Researcher: The target is the HTH-type transcriptional regulator BenM, from Sphingomonadales.

Target sequence: MDLRQMRYVIAVADELSFTRAAARCNVSQPPLSRAIRDLETEIGVQLFERDTHSVRITPAGETLVSEARLALATIEKGIESARQTASGLRGTLKLGFGGSTVYSLLPALIRRFRADACDVDFEFCPMPVLNQIDALRSGEIDLGLLRLPIFDEMIETAFVHGEPLVVALPEGHPLLENRGAISIADLESSRFITYEPTRGFNFHSDLLALCRLAKFNPEIRHQVATTEAVVGIVACGEGVAILPASAERLRMEGVAFRPLETGGMPDHLREVRFGLAWCKDTPSATALRFISRMTKPSANRPDPATSLSHAGTTGDSA

Starting minibinder: MKTKKEILKMLKDFAKEQKYDSLEAYIEDDWVFALAFDKDGNPYENMNLVMTYDELDDFLAEERAK

Predicted starting complex, target first:
């Protein structure tokens, strides 16, 4: 398989149309279709199913497309490195980020990196954690700035920053009479505003874990997608929320914040941990420099996480 | 005393027995955190473990008895 065939297979997978894929690749349809058929013959598997009106990718095709994207991304990174060497330019760093990292962490990291007289151009790519993982695997971004832990065999991470948790309460809430930290137990009768549940360790699962350690299940009144929506709904008097301390930077009227009491809890629940993520095999020289500057070895790093997937009892295909 | 590798194996075996589509586990010092998901990526909210190594054997035995 060569680079031309890789580009063609990816284009057909994206477009699900040989005509549109050929247009995207700036070729006519017959040579593109022939190149894919030659590849299918060479490797002895069908990558696409074709009928008069539709194109579908096979499971073998999905596997090949995934690997072809990674191979092309690796080559593109090598070409960029050669250009930087030849021209004497620094480089471009494609950085995924999202969530609460935008309030203080991302700007602080960029300022710190530039303070070393580094001349690197950034391409800022805002996206959720799961999209960052996909973008790292495809080479769309070089680094991700995201909350830890991450469960992916191709992705390496390094800790950057931990921040404490706070309780957001509507102004006038009785718990605000004490300026000290609020315990989870103090919130047992409260209604919670939190994030929508998604795959992985996140604020939704952390809320459940915190409350479970305090021997209760939270009454969740609203589930929303963004931190500003969480804080806004708290301001409406609809409940309380547990958030990273950086959420205070929103400075929303009608909301007050107090530290969350986390003494005696495991470190995973005492703080929100953010780190850098990258593909194991292909970090660019610019990415490695950023990682080295922003991270350091830690004796207290979390142990490697694991992800388990199993098919259950349904060996039949549908 | 159980090792981290033994704990992860216990969780892996349990997830297979329960027929979860996937399980993600995180171990820090003597604490075990685990989440389980269905084929659509939805969490099983009753499977949000936060406990020590010592508590884990009793928990798994109780869940297997149900």
């Amino acid at each position: 398989m060569d680079l031309r065939q890789m580009r063609y297979v990816i284009a057909v997978a994206d477009e699900l149309s040989f005509t549109r894929a050929a247009a995207r690749c700036n070729v006519s349809q017959p040579p593109l279709s022939r190149a894919i058929r030659d590849l299918e013959t060479e490797i002895g598997v069908q990558l696409f199913e074709r009928d008069t009106h539709s194109v579908r990718i096979t499971p073998a095709g999905e596997t090949l497309v995934s690997e072809a994207r990674l191979a092309l991304a690796t080559i593109e990174k090598g070409i960029e490195s050669a250009r930087q060497t030849a021209s004497g330019l620094r480089g471009t760093l494609k950085l995924g980020f999202g969530g609460s990292t935008v309030y203080s962490l991302l700007p602080a990291l960029i300022r710190r990196f530039r303070a070393d007289a580094c001349d690197v151009d950034f391409e800022f790519c805002p996206m959720p954690v799961l999209n960052q993982i996909d973008a790292l695997r495809s080479g769309e971004i070089d680094l991700g700035l995201l909350r830890l832990p991450i469960f992916d065999e191709m992705i390496e991470t390094a800790f950057v920053h931990g921040e404490p948790l706070v309780v957001a309460l509507p102004e006038g809430h009785p718990l605000l009479e004490n300026r000290g930290a609020i315990s989870i137990a103090d919130l047992e009768s409260s209604r919670f505003i939190t994030y929508e549940p998604t795959r992985g360790f996140n604020f939704h699962s952390d809320l459940l874990a915190l409350c479970r350690l305090a021997k209760f299940n939270p009454e969740i009144r609203h589930q929303v997608a963004t931190t500003e929506a969480v804080v806004g709904i708290v301001a409406c008097g609809e409940g309380v929320a547990i958030l990273p301390a950086s959420a205070e930077r929103l400075r929303m009227e009608g909301v007050a914040f107090r530290p969350l009491e986390t003494g005696g809890m495991p470190d995973h629940l005492r703080e929100v941990r953010f780190g850098l993520a990258w593909c194991k095999d292909t970090p660019s020289a610019t990415a490695l420099r950023f990682i080295s500057r922003m991270t350091k070895p830690s004796a207290n790093r979390p142990d490697p996480a694991t992800s388990l997937s199993h098919a259950g009892t349904t060996g039949d295909s549908a | 005393m159980k090792t981290k590798k033994e704990i992860l194996k216990m969780l892996k075996d349990f997830a297979k027995e329960q027929k979860y589509d996937s399980l993600e586990a995180y171990i820090e010092d003597d604490w075990v955190f685990a989440l389980a998901f269905d084929k659509d990526g939805n969490p099983y909210e009753n499977m949000n473990l936060v406990m020590t190594y010592d508590e884990l054997d009793d928990f798994l035995a109780e869940e297997r008895a149900k």

Modeller: All structures and outcomes here are computed predictions, plausible but unconfirmed by measurement.

Researcher: What does K4G+F33L do to the starting binder?

Modeller: It ranks about level, so the start remains the incumbent. In the binder's first helix, Gly4 gives up a faint contact with the target's Pro304. On its second strand, Leu33 keeps phenylalanine's contacts with target Phe201, Pro266 and His268 but misses Leu269. A smaller hydrophobic side chain seems tolerable there.

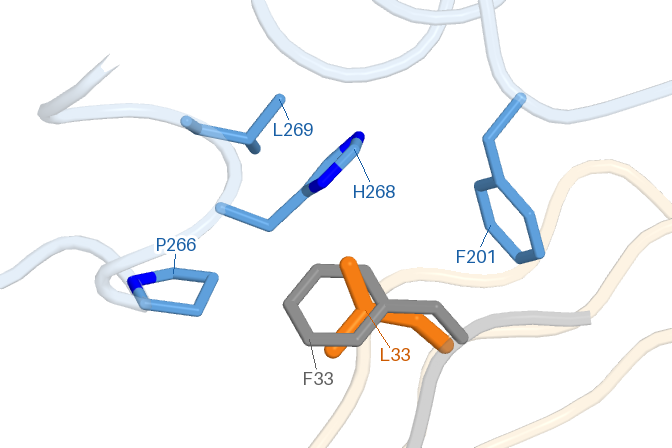
F33L, with the old side chain gray, the new one orange, and target Phe201, Pro266, His268 and Leu269 blue. Throughout, dashed lines are the polar contacts of just the one model drawn; the description keeps to bonds found in a majority of the models.

Researcher: And A25N+E45Y?

Modeller: That ranks worse. Ala25, on the binder's first strand, shares a backbone hydrogen bond with target Thr306; with asparagine the bond disappears, and the binder sits differently. In a binder loop, Tyr45 retains the backbone bond to target Arg212 and adds contact with Leu208. Asparagine generally suits strands poorly, so disrupted pairing is a plausible cause.

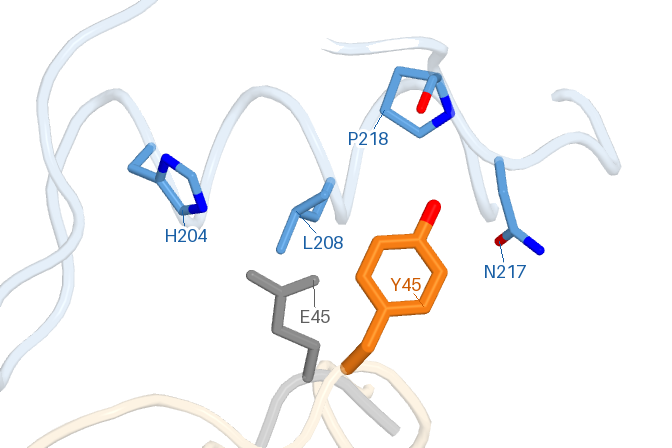
E45Y beside target His204, Leu208, Asn217 and Pro218.

Researcher: How does K19Y+G41K fare?

Modeller: It scores below the incumbent. Both are binder loop positions. Tyr19 loses a glancing contact with target Thr313, while Lys41 rests against target Arg199, whose hydrogen bond to binder Ser22 disappears. A positive charge beside arginine may be unwelcome, or the loop may need glycine's flexibility.

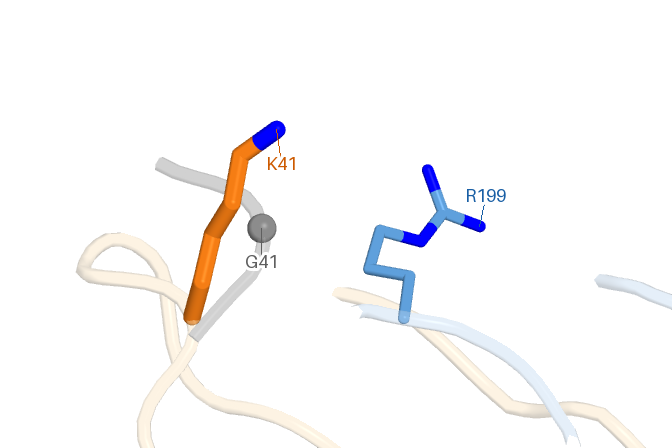
G41K with target Arg199.

Researcher: What about D21I+E24R?

Modeller: The calculation disfavors it. On the binder's first strand, Glu24 forms a salt bridge with target Arg199. Arg24 still lies against target Phe151 and Ser307, but trades that bridge for a bond to Arg199's backbone. Ile21 loses backbone pairing with target His310, and binder Ser22 again loses its bond to Arg199. Either charge reversal or lost pairing could be responsible.

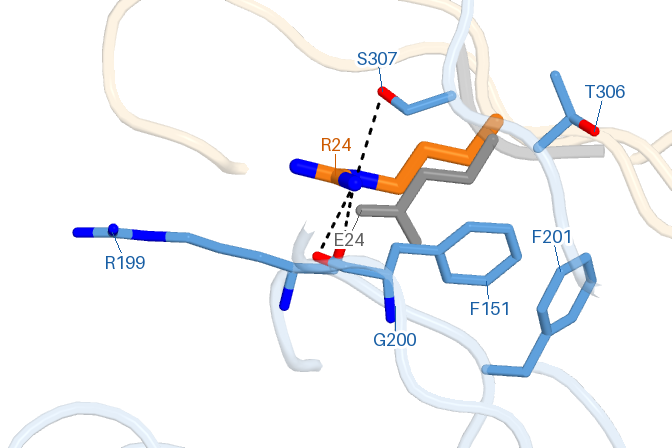
E24R among target Phe151, Arg199, Gly200 and Ser307.

Researcher: The next step is D29I+N46G. What happens?

Modeller: It ranks worse. Binder loop position 29 makes no lasting target contact with either side chain, and Gly46, also in a loop, loses only a light touch on target Arg212. Binder Glu28 loses its salt bridge with target Arg273 while gaining contacts with Pro266 and Asp267. The cost may be indirect, through loop shape.

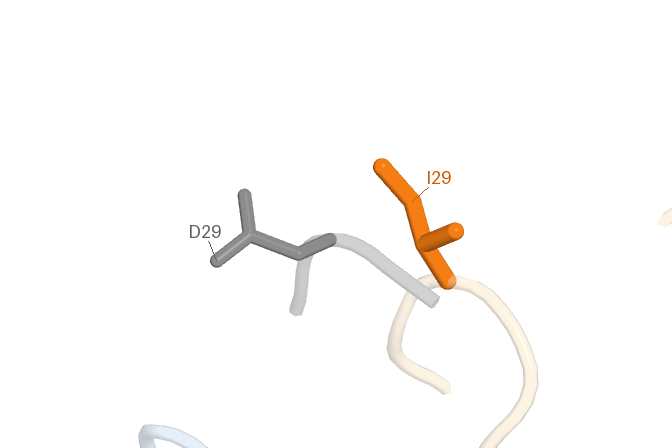
D29I, with no target residue near enough to draw.

Researcher: And K19G+L35I?

Modeller: This scores below the incumbent. Leu35, on the binder's second strand, fits against target Gly200, Phe201 and Ser205, whereas isoleucine reaches only Phe201. Branching closer to the backbone may fit this surface less well. Gly19 also drops the faint contact with target Thr313, so the cause is not isolated.

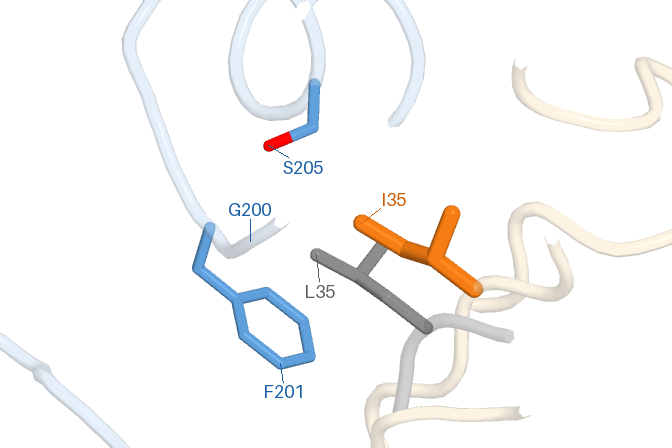
L35I with target Gly200, Phe201 and Ser205.

Researcher: What comes of S22W+E28H?

Modeller: It is disfavored. On the binder's first strand, Trp22 lies against target Arg199 and Ser309 but lacks serine's hydrogen bond to the arginine. His28 contacts and hydrogen-bonds to target His268, removing a like-charge approach to Asp267 but also the salt bridge with Arg273. The new packing apparently fails to repay the lost polar interactions.

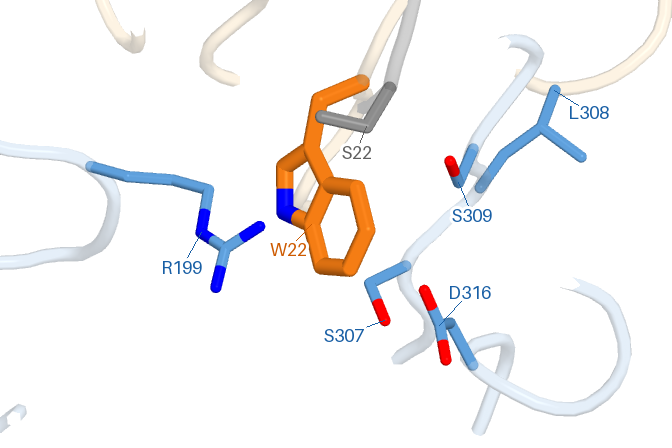
S22W near target Arg199, Ser307, Leu308 and Ser309.

Researcher: How about L8F+I27L?

Modeller: It ranks better and becomes the incumbent, so both mutations carry forward. In the binder's first helix, Leu8 rests on target Thr306, while Phe8 only grazes Asp303 and Ala305. Position 27, on the first strand, has no persistent target contact before or after. These contacts do not explain the gain; packing within the binder might.

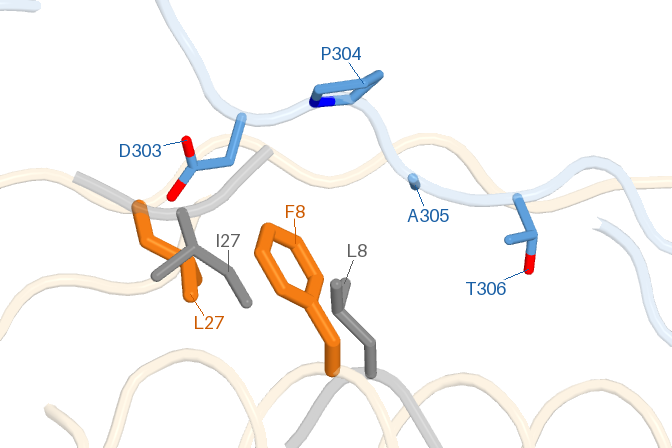
L8F+I27L with target Asp303, Pro304, Ala305 and Thr306.

Researcher: What does K39D+N48Y do?

Modeller: It scores below the new incumbent. Binder loop residue Asn48 hydrogen-bonds to the backbone of target Ser205. Tyrosine replaces that bond with packing against Ser205 and Leu208, and binder Val50 loses contact with target Arg212. The ring may be too bulky beside this target helix. Loop position 39 engages the target in neither form.

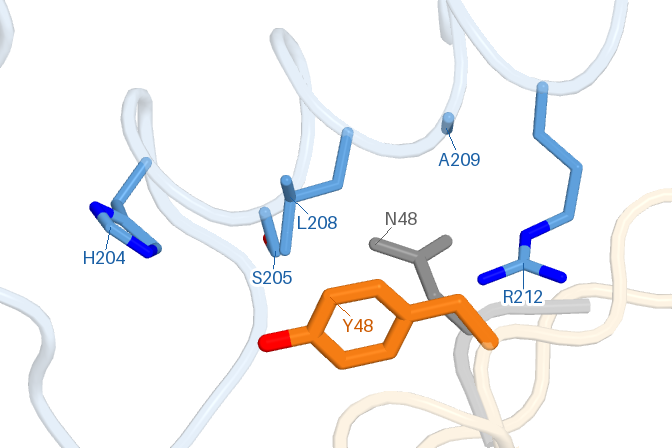
N48Y beside target Ser205, Leu208 and Arg212.

Researcher: And Y44S+N48Y?

Modeller: That ranks far worse. Here binder Tyr48 keeps the bond to target Ser205 and spreads over Leu208, Ala209 and Arg212, so losing that bond cannot explain both results. Binder Val50 again leaves Arg212, and binder Glu45 loses a hydrogen bond to target His204. Neither Tyr44 nor Ser44 holds a target contact, but the tyrosine may support the binder's loop.

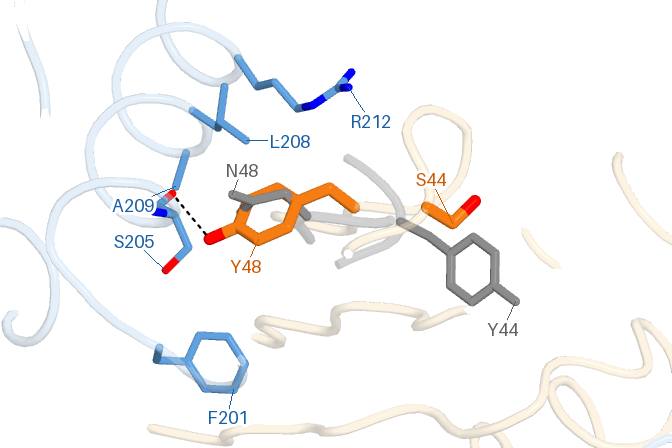
Y44S+N48Y with target Phe201, Ser205, Leu208, Ala209 and Arg212.

Researcher: How does A36F+K39D compare?

Modeller: The calculation favors it, and both mutations join the incumbent. Neither position 36, on the binder's second strand, nor loop position 39 has a settled target contact before or after. Elsewhere, binder Tyr20 and Asp21 gain backbone hydrogen bonds with target Thr313, while binder Tyr26 and Glu28 lose their links to target Arg273. The benefit looks indirect, and neither mutation can be credited alone.

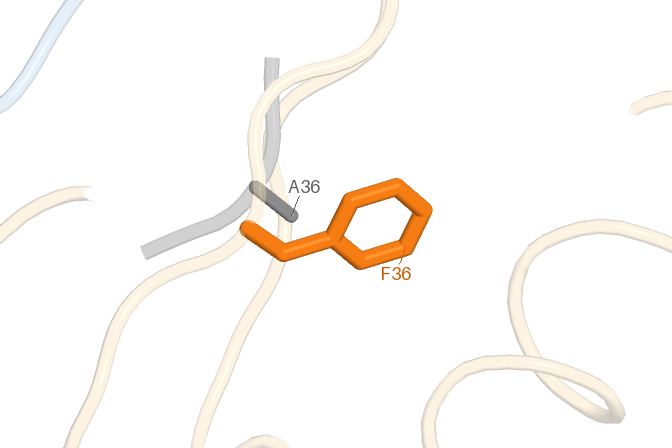
A36F, with no target residue within drawing range.

Researcher: What about L35I+N48Y?

Modeller: It scores far below the incumbent. Binder Ile35 again keeps target Phe201 but loses Gly200 and Ser205. Binder Tyr48 covers more target surface, including Phe201 and Ala209, yet lacks the hydrogen bond to Ser205. Both mutations alter the fit around Ser205, which may compound their costs. The links to target Arg273 return without rescuing the design.

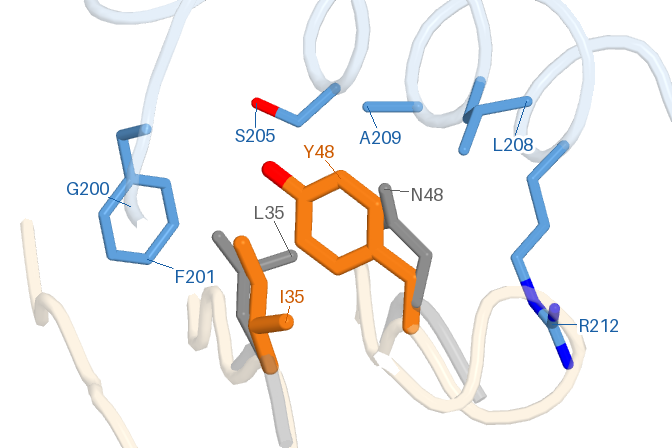
L35I+N48Y among target Gly200, Phe201, Ser205, Leu208 and Ala209.

Researcher: And the step with Y44S+L49I?

Modeller: It ranks worse. Loop position 44 and third-strand position 49 have no stable target contacts in either form, yet the binder repositions. Its Phe8 loses target Ser307 and Leu308, which it contacts in the incumbent, and its Lys12 loses His310. The replaced residues may help maintain the fold that presents the interface.

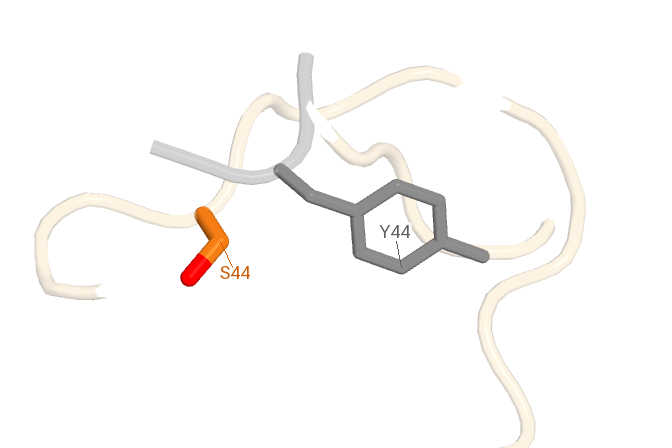
Y44S, with no target residue close enough to show.

Researcher: What happens with E24Q+L35I?

Modeller: It is heavily disfavored. Binder Gln24 keeps contact with target Phe151 and bonds to Gly200's backbone, but a neutral amide cannot form the salt bridge with Arg199. Binder Ile35 once more reaches only target Phe201. Losing both charge pairing and close fit along the same target loop probably accounts for the large drop.

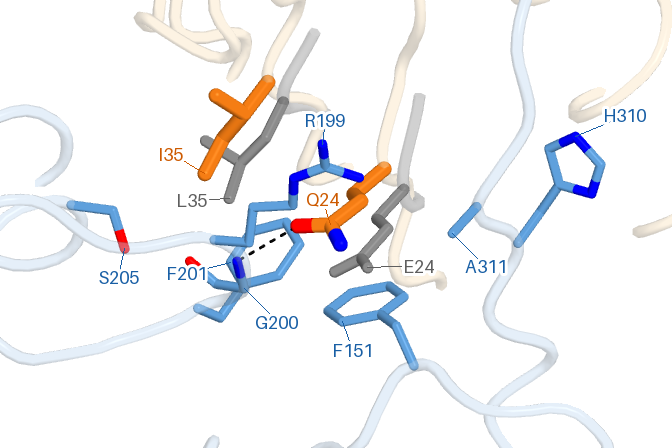
E24Q+L35I with target Phe151, Arg199, Gly200, Phe201 and Ser205.

Researcher: Which design is best overall?

Modeller: The one carrying L8F+I27L+A36F+K39D. It ranks far better than the start, and its interface is predicted with confidence.

Final sequence: MKTKKEIFKMLKDFAKEQKYDSLEAYLEDDWVFALFFDDDGNPYENMNLVMTYDELDDFLAEERAK

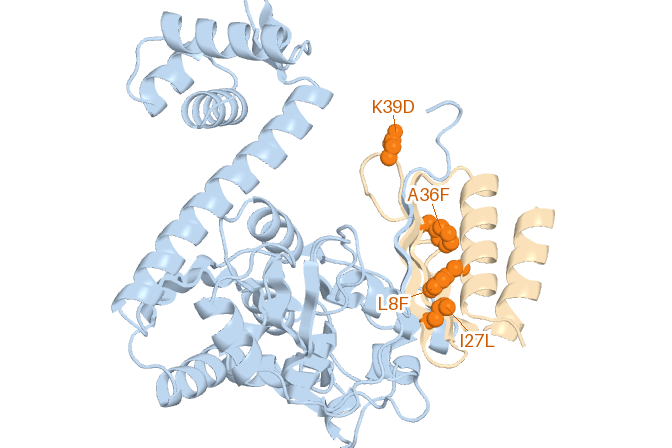
The whole final complex, with the target pale blue, the binder pale orange and the side chains changed by L8F+I27L+A36F+K39D as orange spheres.

Researcher: What does this target want from a binder?

Modeller: The predictions favor a strand that pairs with the target from Thr306 to Thr313. Binder Leu27, Ala25 and Leu23 make backbone bonds with target Thr306, Leu308 and His310 respectively, a register two residues along from the start, and binder Asp21 pairs with Gly312 and Thr313. The binder's aromatic Phe8 and long Lys12 lie against that segment.

They also favor a hydrophobic binder face: Trp31 against target Leu213 and Pro266, Tyr26 and Phe33 against Phe201 and His268, Leu35 against Gly200, Phe201 and Ser205, and Val50 against Ala209 and Leu213. Leucine appears acceptable at 33. Among polar binder residues, acidic Glu24 and small Ser22 suit target Arg199, while compact Asn48 suits the helix around target Ser205. The salt bridge to target Arg273 appears dispensable.

The calculation disfavors designs with isoleucine at binder position 35, tyrosine at 48, serine at 44, or no negative charge at 24, though every mutation comes paired with another, so individual blame is inferred. Both favored steps alter positions with little or no direct contact at the time, which suggests keeping the central contacts and varying the residues that support them.